# Shaping a nanobody against a VapC toxin

The starting design is a 115-residue nanobody with no reliably modelled position on its target, a VapC family toxin from a Brevundimonas type II toxin-antitoxin system. All structures and binding effects here are computed, not measured.

Target sequence: MVNAYLDASVLYSVLIADTHSERVGAWLVDGPTVTFSLWTLTETSSALSHAQRTGRITAGERRGAEIEMDRLLDPTRPDAVIGPEDFLEARRLLERHTTLRAPDALHLAIAEREGWALATLDRGLAAAAEQQGVTLALP

Starting nanobody: EVQLVESGGGLVQTGDSLRLSCAASGSISGALAVAWFRQAPGKQRELVARVFLSGSIDYADFAKVRFTISRDTAKQTVYLQMSSLRPEDTAVYYCAVVYGLRLYWGQGTQVTVSS

A model of the two together, with the target as the first chain:
């Protein structure tokens, strides 16, 4: 069974219907084992703020998405724990992949450390993952 | 949590039609996908049909002509209309829902098609 780590792009499409929700839904129907980090949740809240500010979603839709994210914090299914070495590795990744952005480098560092496949809709992050030998989960 | 209850299974004859229902215990309005699977004795569970949040529908090849999946959003219910049933359609039929990051399963309903 493949254990796949999610970045915020995938989690956003789970919470808010967008052009990628069908692709993500189809993938999840196949029954992958998925995980995320508190960074994934933080970055998703930032994306929700942007979506609300630009009128893409309402305050009510934002509130619903935040409630659903809180439900993902299940003590019987722990999220990925982030440690200081993830931040140091993220810096190394940024030196190696000069177009990678800091939030994405942290996702990559976590997935790499754990040997997890990475599920992302972000093409830049996907390209960096392949160069690092990290398997991409989302088709 | 989402709980799913399938109904509508039973013993039928070749050529008959049957409609399966899947009722959810809570709202599935935000579900990314709702699907029917089936599992014959000694076989692997296989996808029959799925409907996405967008309304798009995907059918397995064996189901494309004879089966129709539909969704009643007001009733939180998904249906599988099966027609021209054959003995090889005999299986336990399972409803499945993708909600949040989880795949939820019903307990299944038996469909038996006699020759």
């Amino acid at each position: 069974m493949v254990n796949a780590y999610l970045d915020a792009s995938v989690l956003y499409s789970v919470l808010i219907a967008d052009t990628h929700s069908e692709r993500v839904g189809a993938w999840l129907v196949d029954g992958p084992t998925v995980t995320f980090s508190l960074w994934t949740l933080t970055e998703t809240s930032s994306a929700l703020s942007h979506a609300q500010r630009t009128g893409r979603i309402t305050a009510g839709e934002r509130r619903g998405a935040e409630i659903e994210m809180d439900r993902l914090l299940d003590p019987t299914r722990p999220d990925a724990v982030i440690g200081p070495e993830d931040f140091l590795e993220a810096r190394r990744l940024l030196e190696r992949h000069t177009t990678l952005r800091a939030p994405d480098a942290l996702h990559l560092a976590i997935a790499e450390r754990e040997g997890w496949a990475l599920a992302t809709l972000d093409r830049g992050l996907a390209a960096a993952a392949e160069q690092q030998g990290v398997t991409l989960a989302l088709p | 949590e989402v709980q799913l209850v399938e109904s509508g299974g039973g013993l039928v004859q070749t050529g008959d039609s049957l409609r399966l229902s899947c009722a959810a215990s809570g709202s599935i309005s935000g579900a990314l996908a709702v699907a029917w699977f089936r599992q014959a004795p000694g076989k692997q569970r296989e996808l029959v049909a799925r409907v996405f949040l967008s309304g798009s529908i995907d059918y397995a090849d064996f189901a494309k002509v004879r089966f129709t999946i539909s969704r009643d959003t007001a009733k939180q219910t998904v249906y599988l209309q099966m027609s021209s049933l054959r003995p090889e359609d005999t299986a336990v039929y399972y409803c499945a829902v993708v909600y949040g990051l989880r795949l939820y399963w019903g307990q299944g309903t038996q469909v038996t098609v006699s020759s």

Numbering runs sequentially along each chain rather than by an antibody scheme. Residues belong to the nanobody unless marked as the target's, and the parent is the best design so far.

## Variant 1

Problem: What do p.Leu53Trp in CDR2 and p.Leu101Trp in CDR3 do?

Solution: Predicted affinity falls, so the starting design remains the parent. Neither design docks convincingly, leaving no contacts to explain why.

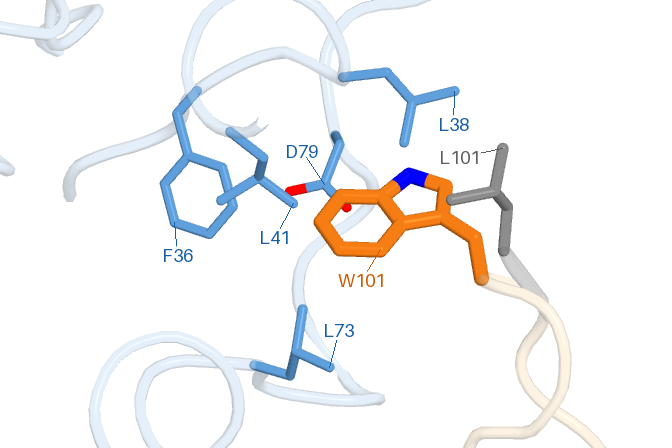
The p.Leu101Trp site near target Phe36 and Leu73, with the parent overlaid on the variant's pose (old side chain gray, new orange, target blue). These views use one predicted model apiece and draw its polar contacts as dashes; the text follows the consensus of the predictions, so the two can differ.

## Variant 2

Problem: How do p.Ser56Asn in CDR2 and p.Tyr99Phe in CDR3 fare?

Solution: The variant ranks higher and becomes the parent. A credible pose emerges, in which the Asn56 amide hydrogen-bonds to target Glu22 and Phe99 rests against target Glu68. Either mutation could be responsible.

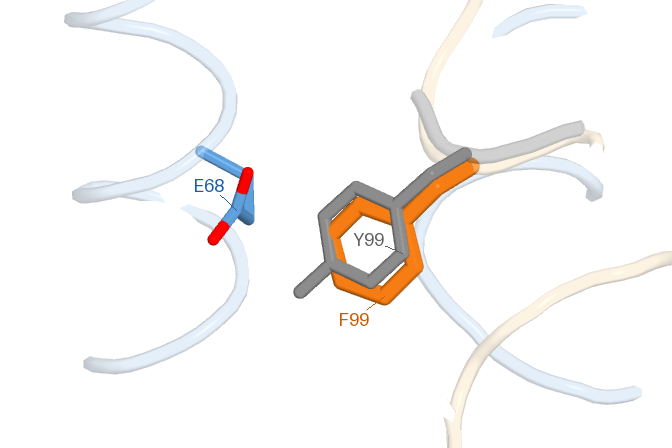
The p.Tyr99Phe site beside target Glu68.

## Variant 3

Problem: What follows from p.Leu53Arg in CDR2 with p.Gly100Leu in CDR3?

Solution: Predicted affinity rises, and both are kept. Leu53 lay against target Ala17; arginine retains that contact and adds hydrogen bonds to target Ser21 and the backbone of target Ser13 and Val14. Gly100 only grazed the toxin, whereas leucine meets target Glu68 and Arg71, its backbone hydrogen-bonding to target Arg77. Both plausibly contribute.

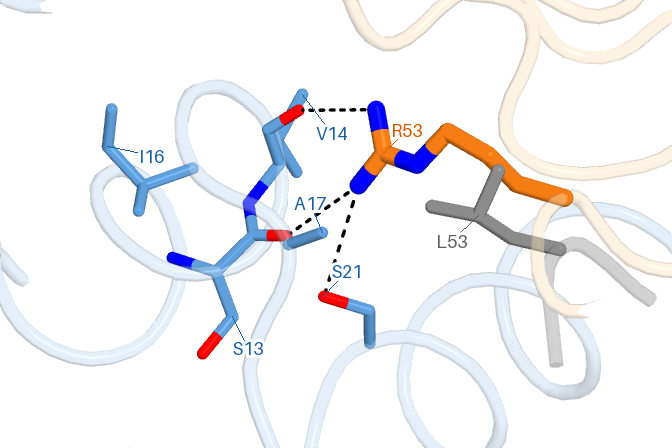
The p.Leu53Arg site with target Ser13, Val14, Ala17 and Ser21.

## Variant 4

Problem: What happens with p.Leu32Pro in CDR1 and p.Arg53Ser in CDR2?

Solution: The pair is expected to hurt and is dropped. Leu32 nestled against target Val14, Val24 and Gly25, a patch proline hardly reaches. Serine, probably too short, loses arginine's hydrogen bonds.

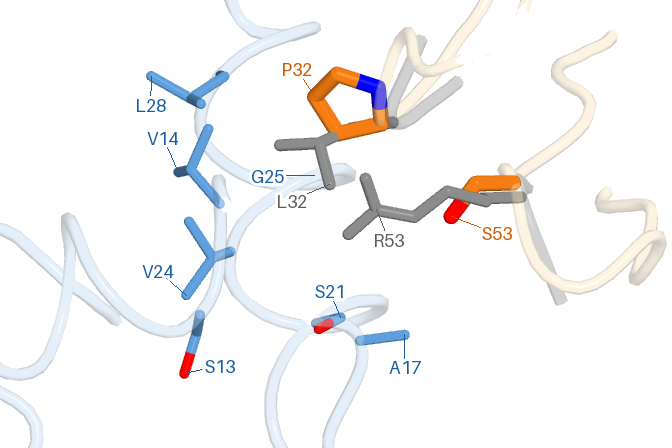
Mutations p.Leu32Pro and p.Arg53Ser near target Ser13, Val14 and Gly25.

## Variant 5

Problem: How does CDR3 respond to p.Phe99Leu and p.Arg102Asp?

Solution: Predicted affinity rises sharply, making this the parent. Arg102 sat against target Arg77, positive beside positive, while aspartate forms a salt bridge with it. Position 99 merely loses a glancing contact with target Arg71, so the charge reversal is the likelier cause, though it is not tested alone.

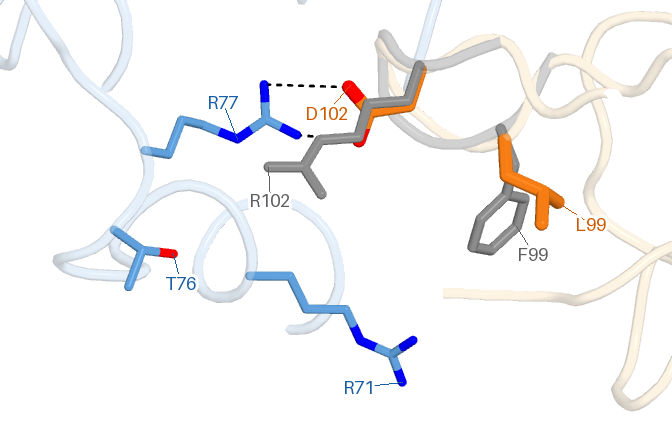
Mutations p.Arg102Asp and p.Phe99Leu near target Arg71 and Arg77.

## Variant 6

Problem: What is the effect of two rings, p.Leu32Phe and p.Arg53His?

Solution: They are predicted to be strongly deleterious, and the parent stands. Phe32 extends leucine's contacts to target Ser21 and Leu28, and Phe52 and Leu101 also gain packing. Histidine, however, loses arginine's bonds to the target backbone, which the extra packing may not repay.

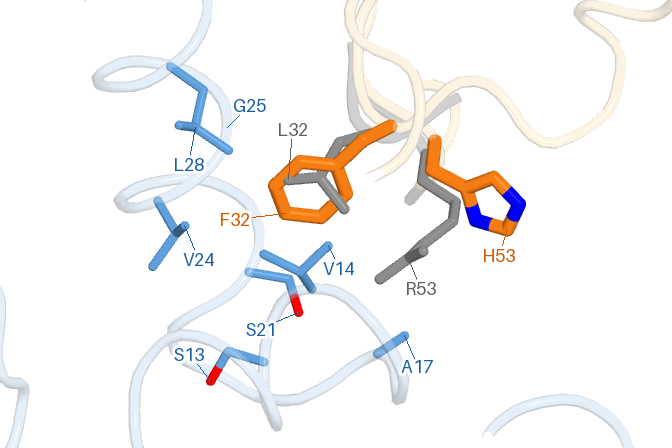
Mutations p.Leu32Phe and p.Arg53His among target Ser13, Val14, Ser21 and Leu28.

## Variant 7

Problem: Where do p.Leu32Tyr and p.Asp102Gly leave the design?

Solution: It ranks far lower and is discarded, with no dependable pose. Glycine cannot make the salt bridge to target Arg77, and tyrosine may be too bulky or polar for leucine's place beside target Val14 and Val24.

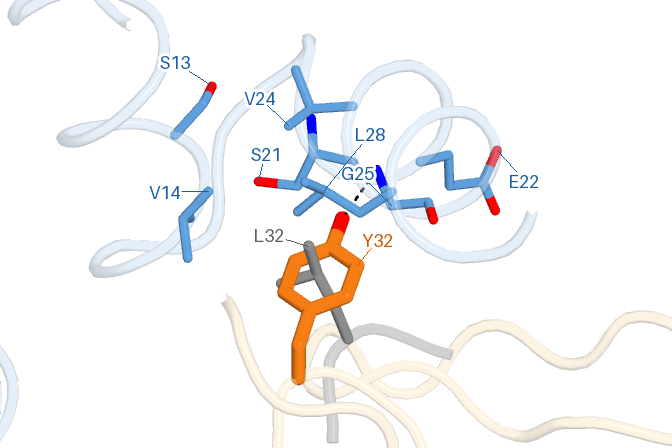
The p.Leu32Tyr site with target Val14, Val24 and Gly25.

## Variant 8

Problem: What comes of p.Val98Leu and p.Leu101His in CDR3?

Solution: Predicted affinity falls steeply, so neither is kept. The pose becomes uncertain. In the parent, Val98 touches target Leu28 and Val29, while Leu101 sits among target Leu6, Val14, Val34, Phe36 and Leu72. That hydrophobic pocket probably suits polar histidine poorly.

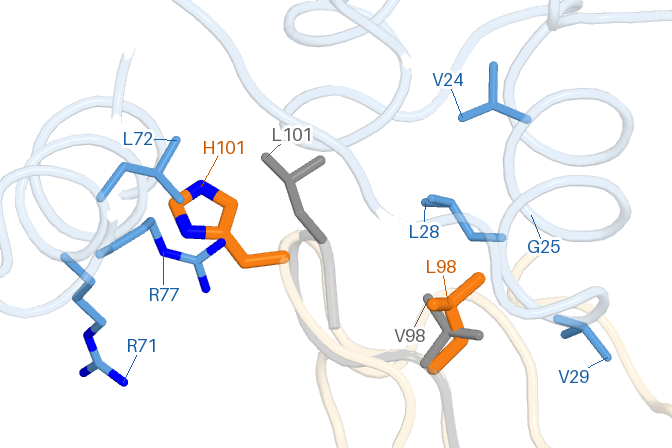
Mutations p.Leu101His and p.Val98Leu, overlaid on the parent's pose, near target Leu28, Val29 and Leu72.

## Variant 9

Problem: How do p.Phe52Tyr, p.Ile57Thr and p.Asp58Glu, all in CDR2, compare with the parent?

Solution: They are predicted to be roughly neutral and are not adopted. Tyrosine lies against target Glu22 and Ala26 just as phenylalanine did, and positions 57 and 58 make no lasting target contact before or after.

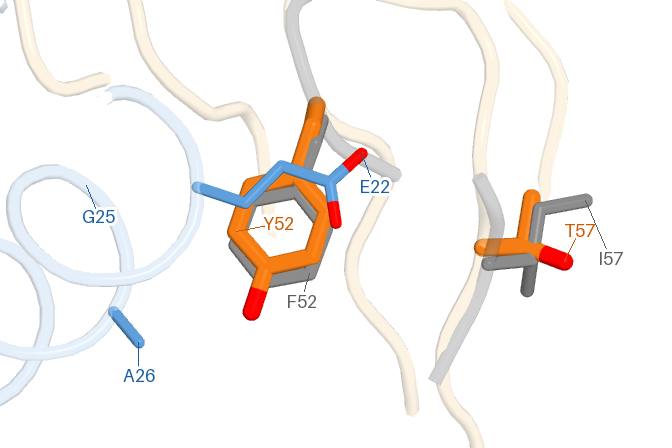
Mutations p.Phe52Tyr and p.Ile57Thr, shown with target Glu22 and Ala26.

## Variant 10

Problem: What if p.Arg53Leu accompanies p.Asp102Glu?

Solution: The combination is predicted to be harmful and is set aside. Glutamate preserves the salt bridge to target Arg77, but Leu53 only brushes target Ala17, giving up the backbone bonds. Ser54 also loses its hydrogen bond to target Glu22. These losses seem to outweigh a new contact between Leu101 and target Leu11.

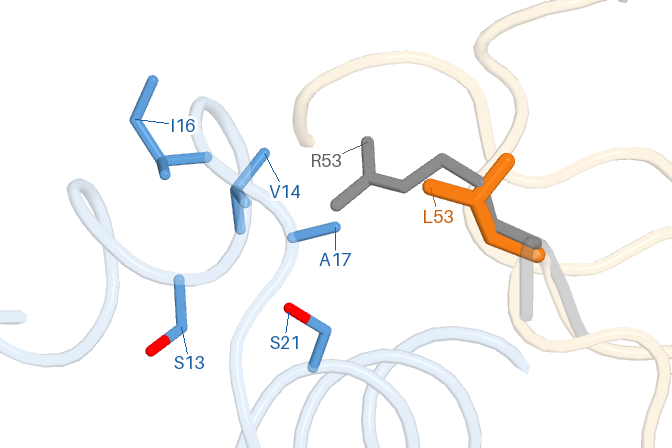
The p.Arg53Leu site with target Ser13, Val14 and Ala17.

## Variant 11

Problem: How do the hydrophobic swaps p.Leu100Ile and p.Leu101Phe fare?

Solution: They are expected to hurt badly, leaving the parent unchanged. Both leucines touched target Leu72, but the variant cannot be placed reliably. Phenylalanine may overfill the pocket, or isoleucine's branching may disturb the loop.

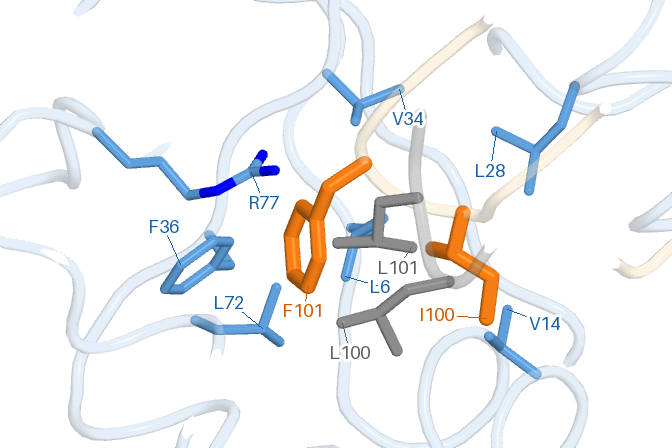
Mutations p.Leu101Phe and p.Leu100Ile, overlaid on the parent's pose, near target Leu6, Phe36 and Leu72.

## Variant 12

Problem: What does p.Val34Ser in CDR1 do alongside p.Phe52Tyr and p.Ile57Thr?

Solution: The trio is predicted to be beneficial and is carried forward. Tyr52 keeps the ring's contacts, positions 34 and 57 stay off the interface, and Ala33 newly meets target Gly25. Comparison with variant 9 suggests that Ser34 helps CDR1 settle, although the absence of p.Asp58Glu could also matter.

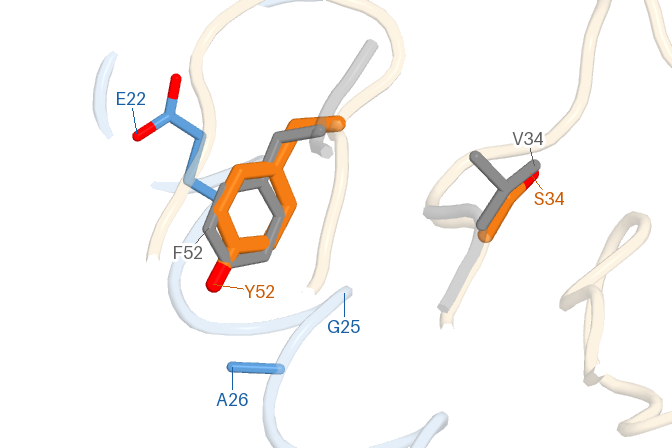
Mutations p.Phe52Tyr and p.Val34Ser, shown with target Glu22, Gly25 and Ala26.

## Variant 13

Problem: What results from p.Tyr52Lys, p.Arg53Phe and p.Leu101Ile?

Solution: Predicted affinity falls greatly, and all three are dropped. Lys52 gains a salt bridge to target Glu22 but leaves target Ala26. Phe53 leans on target Ala17 without arginine's backbone bonds. Ile101 still occupies the pocket, so the CDR2 changes look more responsible.

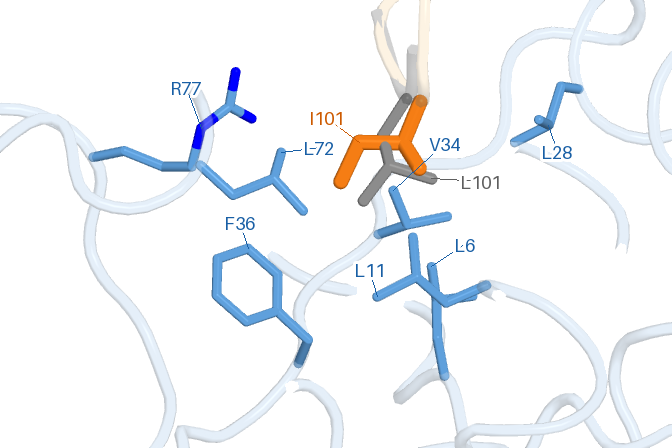
The p.Leu101Ile site among target Leu6, Val34, Phe36 and Leu72.

## Variant 14

Problem: How does CDR2 take p.Tyr52Gln with p.Ser54Tyr?

Solution: This variant ranks much lower, and the parent stays. Gln52 hydrogen-bonds to the backbone of target Glu22 but loses target Ala26. Tyr54 trades serine's bond to target Glu22 for contact with target Ala17, and Arg53 releases target Ser13. The loop's hydrogen-bond network appears sensitive to such rearrangement.

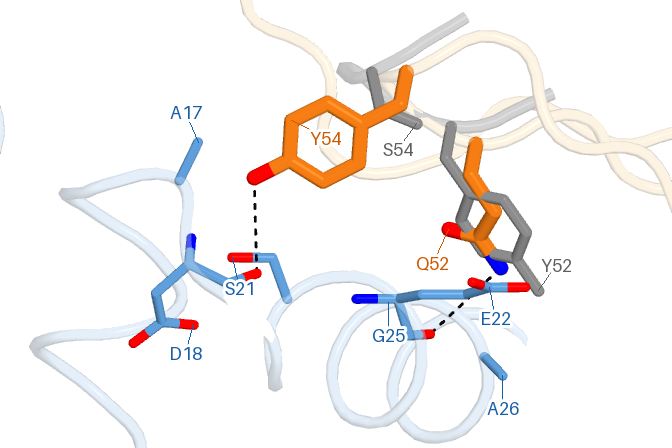
Mutations p.Tyr52Gln and p.Ser54Tyr near target Ala17, Glu22 and Ala26.

## Variant 15

Problem: What about p.Leu32Phe paired with p.Arg53Tyr?

Solution: The pair is predicted to be deleterious and is not retained. Phe32 reaches further, to target Ser13 and Leu28, but Tyr53 finds no stable partner. As in variant 6, broader packing apparently cannot replace arginine's backbone bonds.

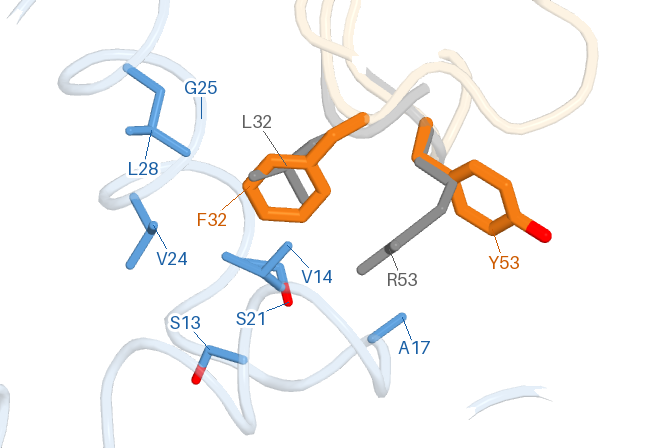
Mutations p.Leu32Phe and p.Arg53Tyr near target Ser13, Val14 and Leu28.

## Variant 16

Problem: What do p.Tyr52Lys and p.Val98Ile do together?

Solution: They are predicted to be very harmful, so the parent remains. No trustworthy pose survives. Lysine removes the ring that covered target Glu22 and Ala26, and isoleucine may crowd target Leu28 and Val29, but these effects cannot be separated.

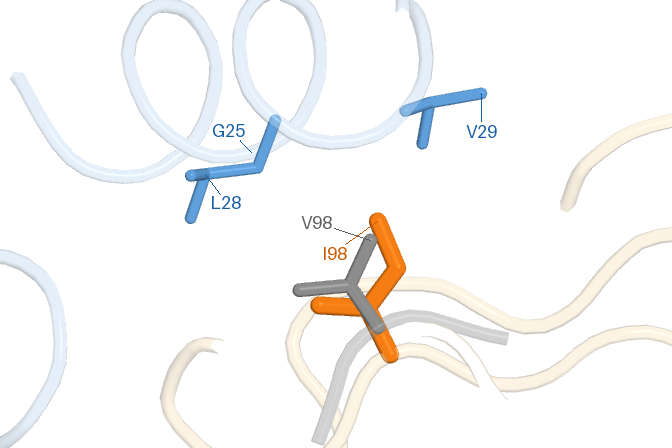
The p.Val98Ile site beside target Gly25, Leu28 and Val29.

## What this target wants

Variant 12 is the best overall, ranking far above the start with a confidently modelled interface. It carries p.Val34Ser, p.Phe52Tyr, p.Leu53Arg, p.Ser56Asn, p.Ile57Thr, p.Tyr99Leu, p.Gly100Leu and p.Arg102Asp.

Final nanobody: EVQLVESGGGLVQTGDSLRLSCAASGSISGALASAWFRQAPGKQRELVARVYRSGNTDYADFAKVRFTISRDTAKQTVYLQMSSLRPEDTAVYYCAVVLLLDLYWGQGTQVTVSS

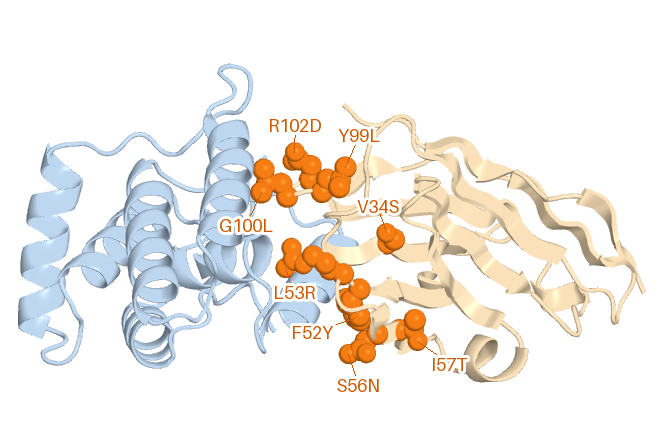
The final complex, with the target pale blue, the nanobody pale orange and side chains that differ from the start as orange spheres.

The predictions favor an aliphatic core: Leu101 in the pocket of target Leu6, Val14, Phe36 and Leu72, Leu100 against target Glu68 and Leu72, Val98 on target Leu28 and Val29, and Leu32 beside target Val14 and Val24. Leu103 and framework residues Phe37 and Arg50 also gather around target Val29.

Around this core, they favor matched polar partners: Arg53 for the backbone of target Ser13 and Val14, small hydrogen-bonding side chains at 54 and 56 for target Glu22, and an acid at 102 for target Arg77. Position 52 appears to prefer an aromatic ring over target Glu22 and Ala26.

The predictions disfavor replacing Arg53, putting positive charge at 102, placing lysine or glutamine at 52, and enlarging or reshaping residues 32, 98 and 101. Because every variant combines mutations, each of these preferences is an inference from the overall pattern.